# Shaping a minibinder to a DinB-like protein

The target is a DinB-like domain-containing protein from an unclassified member of the candidate division Zixibacteria.

Target sequence: MVATGLFSELFRFNLAYLARTLDGVSADKFFIRPEGRGNPLIWLLGHIVLNRGEIVELLGGDPSTRNLGDLFARGTKPSSDPSIYPPPQQLMTRFMKLSSTTDHLLKHVSESLLNQSSWGQFESVGQHLAYSYMHETHHIGQVTYVVNLPAFKTKRAGSSEHRKDSTTKIVLDSIRSVFSQT

The site is helical. One part includes the target's Phe13, Ala16 and Arg20, another runs from Met96 to Lys107, and a third passes from the charged Arg163 and Lys164 to the hydrophobic Val171, Ile175 and Phe179. The binder has 93 residues in three helices.

Starting binder: SNLSKEEVEEMVDEVYERLLEMNDTYDKMVELKKKLDAEGKNAYKDPEFEKLRKEAEEIRKKIEDIFQKYAPDKVGELMGIVGFHIAQEELDL

Structure prediction before any mutation:
């Protein structure tokens, strides 16, 4: 497996794990600050979406996330007012589309892209991607921690049949959405 | 691709049937792995597990063929969405 193929698999599992972790979390819980002061789920999800847009840009694609910086960039302060945020499902839909774009780009770019210079602290695109994967995984870990706090516990996950039915519905709806853009 | 609403639903119905087959195949893989793990065996070296894994790959290829039929210009994007389904199944293993 070449390095672009490995990154493709790693980012695909991050999508699957994030979606599974957030499955069944009611929308109102996205806006509650953990322990009264931590980053709420809406901010963590938006930050993940914003940074995945940067990964798409690094791979030569259009991130279409530049308008999210005011709400979700590093250093922004989470608001307790839900009305300033996009709905959580909108952010998750954007992440799924960005993830599909990430997978497509990684399967079609040359391995030589990974050796090109990058920006910031990174000597190469490959080093930058490795950091970006670690950073995204770190924030997904924060999401996992928050959803398991007592105040955030959703009802217990159902049987594997229920989970598979939910996943199948999400997949079919996502396929439909490819053909319903304006 | 400029698919009609009816063509999109035809494609979705065909994919749905393949996803049900994939769910069933992964359920068998999960149960076999559970049994083999309890016996102290490595499922990834077991011939029956490898047969099921190949069966799942055949189903993935059938889904790709469906997308090639209906929307060849969008196959990459659509298979990315199916990749999400496959990764969810893999997390159960």
């Amino acid at each position: 497996m070449v390095a672009t193929g490995l990154f493709s698999e790693l980012f695909r599992f991050n999508l699957a794990y994030l979606a599974r972790t957030l499955d069944g979390v009611s929308a109102d819980k996205f806006f509650i600050r953990p322990e009264g002061r931590g980053n709420p789920l809406i901010w963590l999800l938006g930050h993940i979406v914003l940074n995945r847009g940067e990964i798409v840009e690094l791979l030569g694609g259009d991130p279409s996330t530049r308008n999210l910086g005011d709400l979700f960039a590093r250093g922004t302060k989470p608001s307790s007012d839900p009305s300033i945020y996009p709905p959580p499902q909108q952010l998750m839909t954007r992440f799924m589309k960005l993830s599909s774009t990430t997978d497509h780009l990684l399967k079609h770019v040359s391995e030589s892209l990974l050796n090109q210079s990058s920006w910031g602290q990174f000597e190469s695109v490959g080093q930058h991607l490795a950091y970006s994967y670690m950073h995204e995984t770190h924030h997904i870990g924060q999401v996992t921690y928050v959803v398991n706090l007592p105040a955030f516990k959703t009802k217990r996950a159902g049987s594997s049949e229920h989970r598979k039915d939910s996943t199948t519905k999400i997949v079919l709806d996502s396929i439909r959405s490819v053909f319903s853009q304006t | 691709s400029n698919l009609s609403k009816e063509e999109v639903e035809e494609m979705v119905d065909e994919v749905y049937e393949r996803l049900l087959e994939m769910n069933d195949t992964y359920d068998k893989m999960v149960e076999l792995k559970k049994k083999l793990d309890a016996e102290g065996k490595n499922a990834y070296k077991d011939p029956e597990f490898e047969k099921l894994r190949k069966e799942a790959e055949e189903i993935r290829k059938k889904i790709e063929d469906i997308f090639q039929k209906y929307a060849p210009d969008k196959v990459g994007e659509l298979m990315g969405i199916v990749g999400f389904h496959i990764a969810q199944e893999e997390l159960d293993l």

All structures and changes in binding here come from computation, not experiment.

## 1. Positions 9, 12, 83 and 90

Which is predicted to bind more tightly, the starting design or a variant changing glutamate 9 to glutamine, valine 12 to tyrosine, glycine 83 to arginine and glutamate 90 to lysine? The starting design.

Originally, the binder's Glu9 forms a salt bridge with target Arg176, and Val12 rests against target Leu172. Gly83 and Glu90 lie by the target's Arg12 and Phe13. The variant cannot be placed reliably, so the cause is uncertain, though added positive charge may suit this arginine-rich surface poorly.

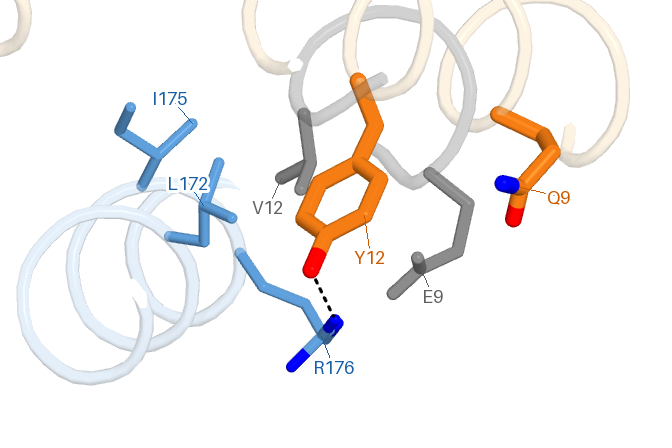
Valine 12 to tyrosine and glutamate 9 to glutamine near target Leu172, Ile175 and Arg176, with old side chains gray, new ones orange and target residues blue. Throughout, dashed lines are the polar contacts of just the one model drawn; the text follows the consensus of the predictions, so the two can differ.

## 2. Positions 83, 90, 91 and 92

Which way does affinity move on changing glycine 83 to proline, glutamate 90 to lysine, leucine 91 to tryptophan and aspartate 92 to serine? Downward, by prediction.

Again, no trustworthy complex emerges. Proline may distort the binder's third helix, and tryptophan may overfill Leu91's place among the target's Phe13, Ala16, Tyr17 and Arg20. Serine also lacks Asp92's charge, which pairs with target Arg20 and Arg163.

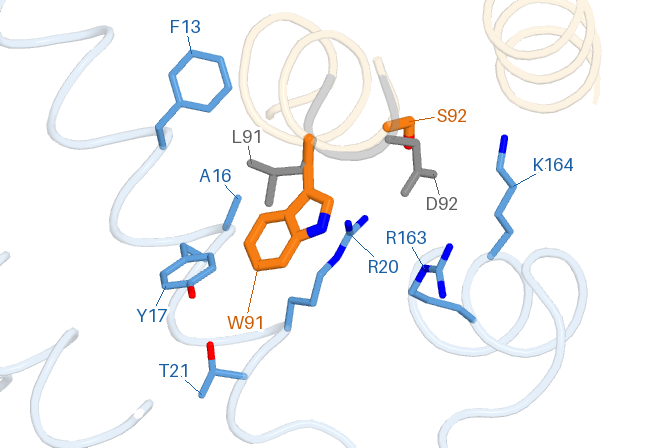
Leucine 91 to tryptophan and aspartate 92 to serine, laid onto the earlier pose near target Phe13, Tyr17, Arg20 and Arg163.

## 3. Position 16

If tyrosine 16 to phenylalanine is the only difference, does binding stay the same? Yes, the prediction is about level.

Either ring lies against the target's Thr168 and Leu172, so the hydroxyl appears dispensable. The starting design stays.

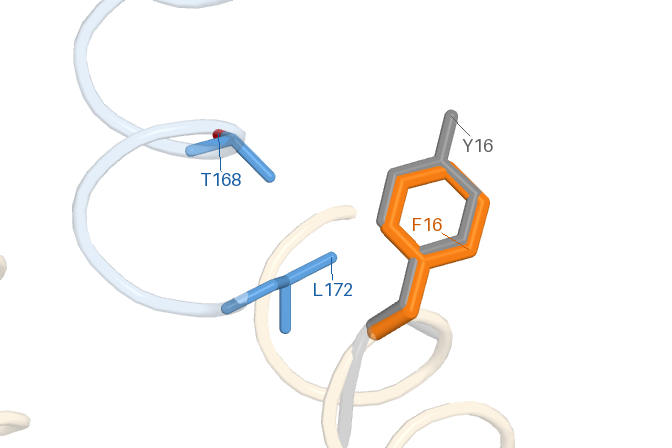
Tyrosine 16 to phenylalanine beside target Thr168 and Leu172.

## 4. Position 80

What does glycine 80 to tryptophan do to binding? It enhances predicted binding, giving a new best design so far.

Glycine only grazes the target's Ser100 and Asp103. Tryptophan lies against both and reaches target Leu15 and Ser99, probably burying surface that was left uncovered. This apparently outweighs losses nearby, including binder Glu77's hydrogen bond to the backbone or side chain of target Ser100.

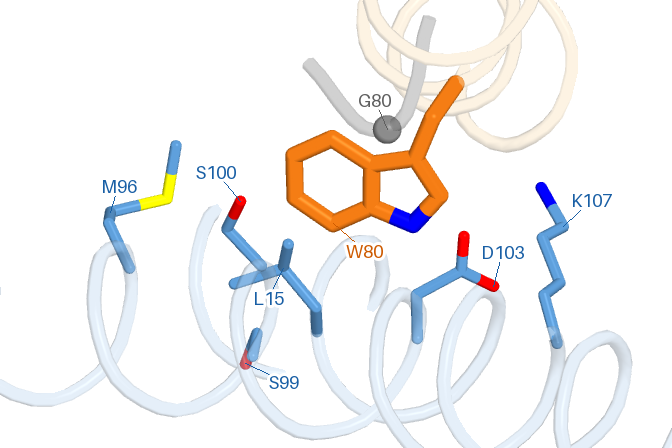
Glycine 80 to tryptophan among target Leu15, Met96, Ser99, Ser100 and Asp103.

## 5. Positions 80 and 92

Which should bind more tightly, the best design so far or a variant changing tryptophan 80 to isoleucine and aspartate 92 to glutamate? The best design so far, by a wide predicted margin.

Isoleucine still meets the target's Ser100 and Asp103 but falls short of Leu15 and Ser99. Glutamate keeps the salt bridge to target Arg20 and loses that to Arg163. Giving up the broad ring is a plausible cause, although both substitutions may contribute.

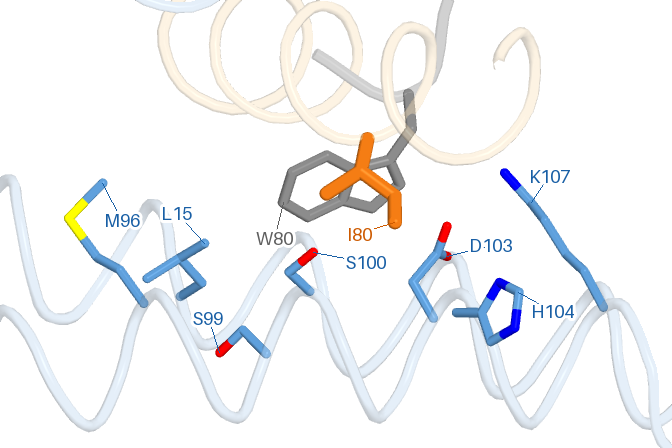
Tryptophan 80 to isoleucine near target Leu15, Ser99, Ser100 and Asp103.

## 6. Position 89

In which direction does glutamate 89 to isoleucine shift affinity? It is predicted to drop.

Glutamate forms a salt bridge with target Lys164, whereas isoleucine finds no lasting partner. The binder's Gln88 also loses its hydrogen bonding to target Arg20. The likely cost is a contact surrendered without a local replacement.

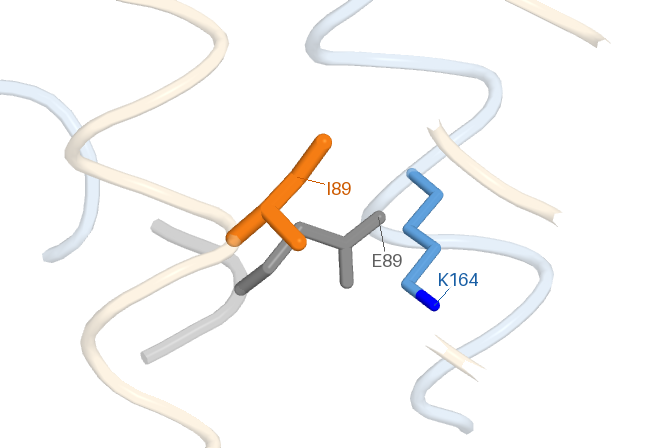
Glutamate 89 to isoleucine beside target Lys164.

## 7. Position 84

Does binding hold steady with phenylalanine 84 to leucine alone? No, it is expected to decrease.

The ring spans the target's Leu15, Ala16, Ala19 and Thr167, while leucine retains only Leu15. Being hydrophobic seems insufficient here without the size to bridge the target's helices.

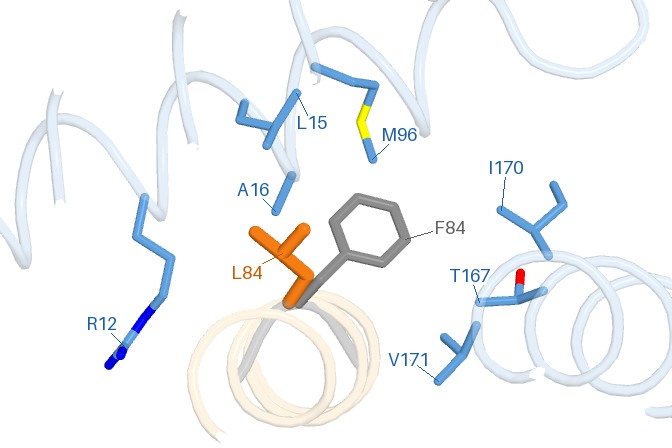
Phenylalanine 84 to leucine among target Leu15, Ala16, Thr167 and Val171.

## 8. Positions 16, 50, 88 and 90

What follows from changing tyrosine 16 to glutamate, glutamate 50 to lysine, glutamine 88 to methionine and glutamate 90 to glutamine? Predicted binding is essentially unaltered, and none is kept.

Methionine gives up glutamine's hydrogen bonds to the target's Ala16 and Arg20 but nestles against Ala16, Ala19 and Thr167, perhaps an even trade. The binder's Glu16 still touches target Leu172, Gln90 stays on target Phe13, and position 50 remains outside the interface.

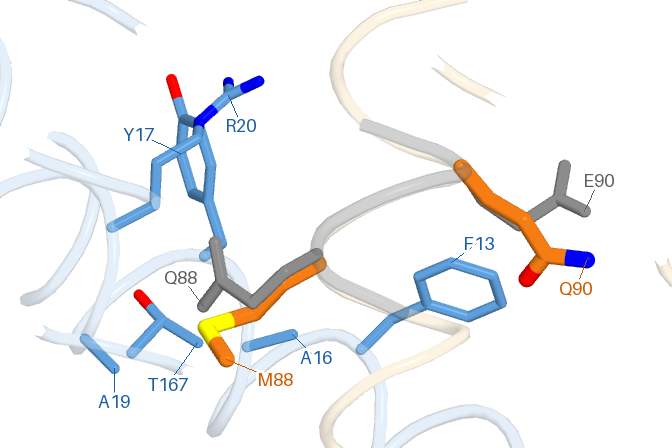
Glutamine 88 to methionine and glutamate 90 to glutamine near target Phe13, Ala16, Ala19, Arg20 and Thr167.

## 9. Position 77

Does a variant with glutamate 77 to arginine bind more tightly than the best design so far? No, it is predicted to be the weaker one.

Arginine keeps the contact with target Val178, reaches target Met1 and forms a salt bridge with the target's Glu9. These gains do not explain the result, but they show that an extra salt bridge is no guarantee.

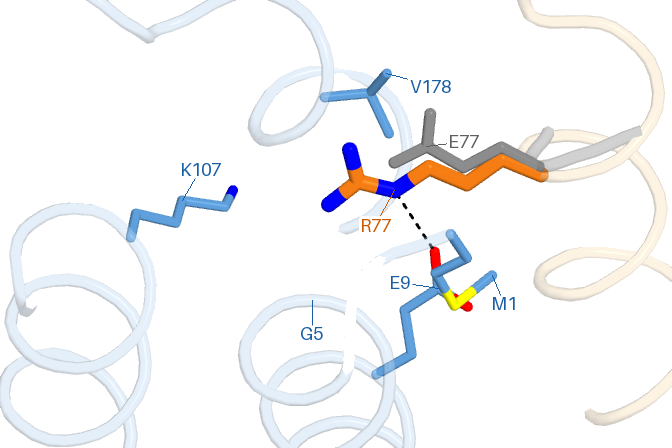
Glutamate 77 to arginine, with the old binder laid onto the new pose near target Met1, Glu9 and Val178.

## 10. Positions 3 and 78

Where does affinity go with leucine 3 to tryptophan and leucine 78 to valine? In neither direction, as modelled, so both leucines stay.

Tryptophan takes over the contact with target Phe179. The shorter valine loses target Ile175 but keeps Val178 and Phe179. This patch may tolerate different hydrophobic shapes, or the effects may cancel.

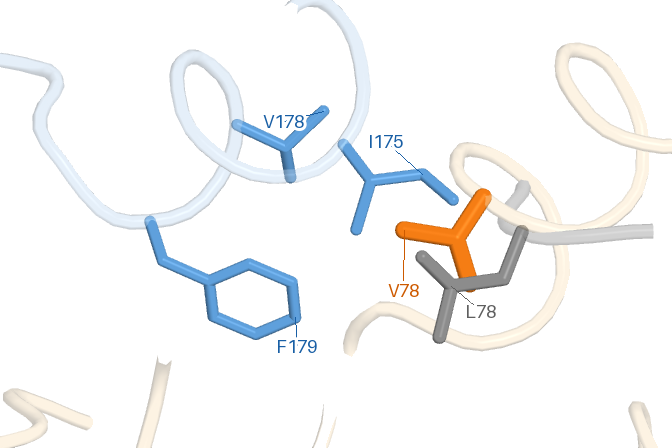
Leucine 78 to valine beside target Ile175, Val178 and Phe179.

## 11. Position 85

With histidine 85 to methionine as the sole change, is binding the same? Yes, the computed outcome is much the same, and histidine stays.

Histidine brushes the target's Thr167, Thr168 and Val171. Methionine settles against Val171, but that modest hydrophobic contact apparently adds little.

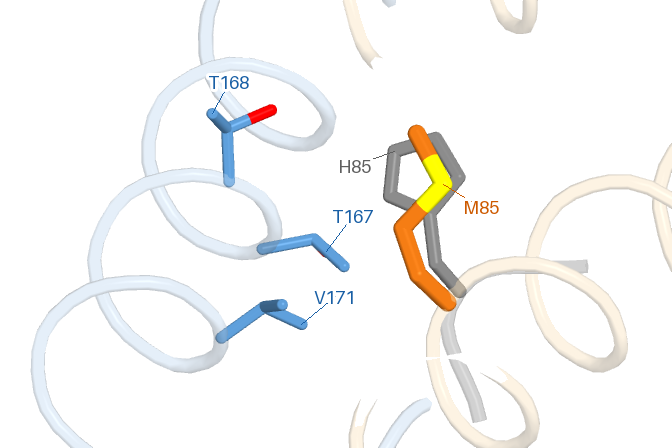
Histidine 85 to methionine near target Thr167, Thr168 and Val171.

## 12. Positions 3, 81, 88 and 89

What is the effect of leucine 3 to phenylalanine, isoleucine 81 to alanine, glutamine 88 to asparagine and glutamate 89 to leucine? Predicted binding improves, and all four carry forward.

Phenylalanine stays on target Phe179. Alanine keeps target Val171 but releases Ser174 and Ile175, while the binder's Met11, Val12 and Val15 now meet Ile175. The smaller side chain may let the first helix settle closer.

Asparagine preserves hydrogen bonding to target Arg20. Leucine forfeits the salt bridge but, unlike the earlier isoleucine, lies against target Lys164, probably along its hydrocarbon stem. No substitution can be credited individually.

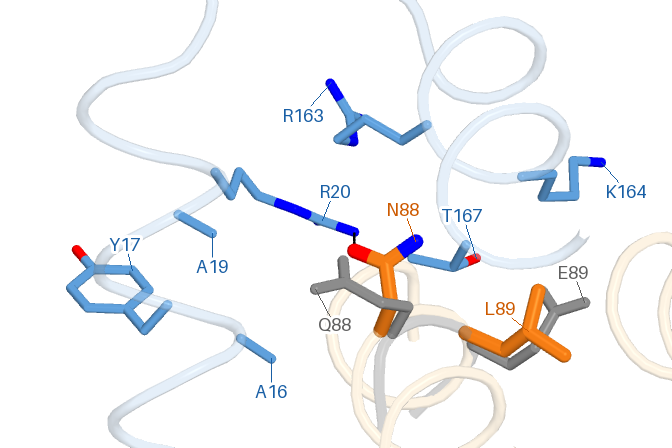
Glutamine 88 to asparagine and glutamate 89 to leucine near target Arg20, Lys164 and Thr167.

## 13. Positions 16 and 90

Which binds more tightly, the best design so far or a variant changing tyrosine 16 to glutamine and glutamate 90 to glutamine? The variant is predicted to, and it takes the lead.

The binder's Gln16 keeps target Leu172 and loses Thr168, while Gln90 remains on target Phe13. Binder Ala81 gains target Ile170, but Asn88 loses some contacts. None of this clearly explains the gain, and Gln90 also appeared in variant 8 without a net benefit.

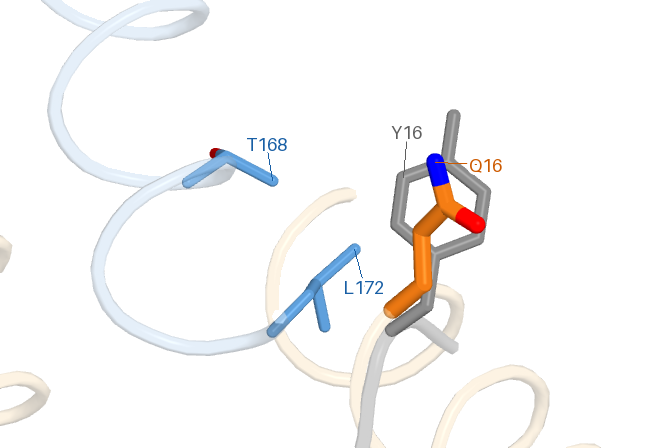
Tyrosine 16 to glutamine beside target Thr168 and Leu172.

## 14. Position 87

How does alanine 87 to methionine shift affinity? Sharply downward, according to the prediction.

Both residues touch the target's Arg12 and Phe13, so the contacts alone do not account for it. The helix may sit so close here that only a small side chain fits comfortably.

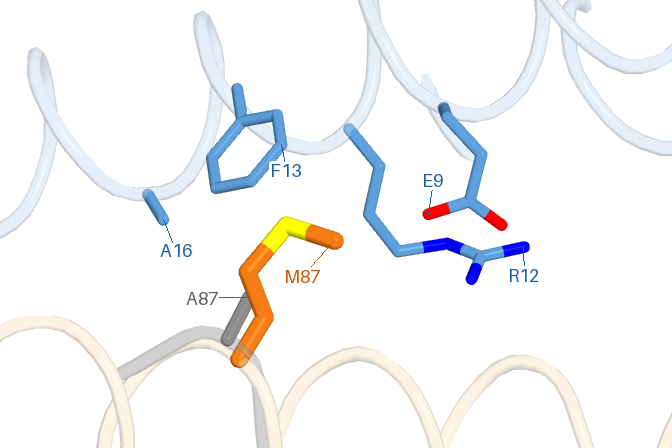
Alanine 87 to methionine against target Arg12 and Phe13.

## 15. Positions 77 and 92

Would binding stay the same with glutamate 77 to asparagine and aspartate 92 to tyrosine? Yes, approximately, in the prediction, so neither is adopted.

Asparagine drops a faint contact with target Val178. Tyrosine loses the salt bridges to the target's Arg20 and Arg163, but lies against Arg20, Ser159 and Ser160 and hydrogen-bonds to the Gly158 backbone. That packing may compensate for the missing charge.

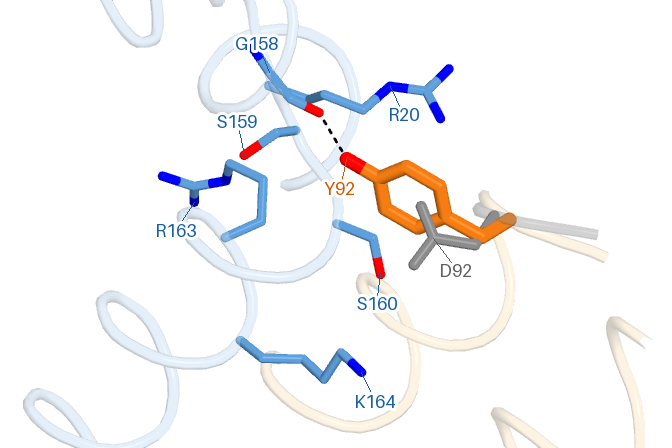
Aspartate 92 to tyrosine near target Arg20, Gly158, Ser159, Ser160 and Arg163.

## What this target wants

The overall best is variant 13, which combines the substitutions of variants 4, 12 and 13. It has a confidently modelled interface and far better predicted binding than the start.

Final binder: SNFSKEEVEEMVDEVQERLLEMNDTYDKMVELKKKLDAEGKNAYKDPEFEKLRKEAEEIRKKIEDIFQKYAPDKVGELMWAVGFHIANLQLDL

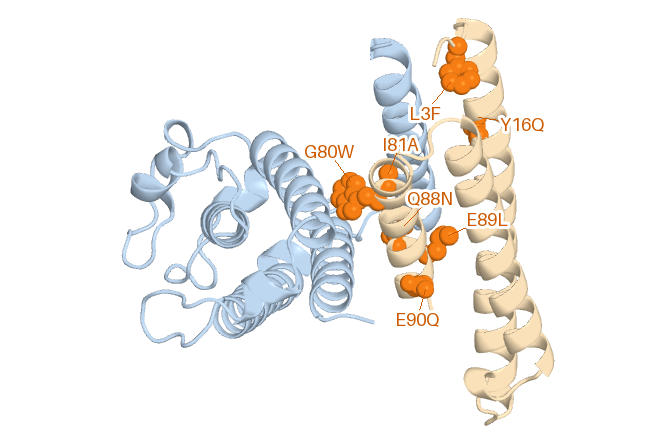
The final complex, with the target pale blue, the binder pale orange and side chains that differ from the start as orange spheres.

The predictions favor a third helix that alternates bulk with clearance. Large aromatics suit binder positions 80 and 84, with tryptophan covering the target's Leu15, Ser99 and Ser100, and phenylalanine bridging Leu15 and Thr167. Alanine suits position 87, against target Phe13. Alanine at 81 and glutamine at 16 and 90 belong to favored combinations, though their separate worth is unknown.

Near the binder's end, Leu91 rests among the target's Phe13, Tyr17 and Arg20, and Asp92 pairs with Arg20 and Arg163, although tyrosine appears tolerable there. Position 89 seems to need a side chain that engages target Lys164, by charge or by packing. Hydrophobic residues at binder positions 3, 11, 12, 15 and 78 cover the target's stretch from Leu172 to Phe179.

The predictions argue against shrinking positions 80 or 84, enlarging 87, or placing isoleucine at 89 or arginine at 77. Combinations that replace Gly83 and put lysine at 90 are also disfavored.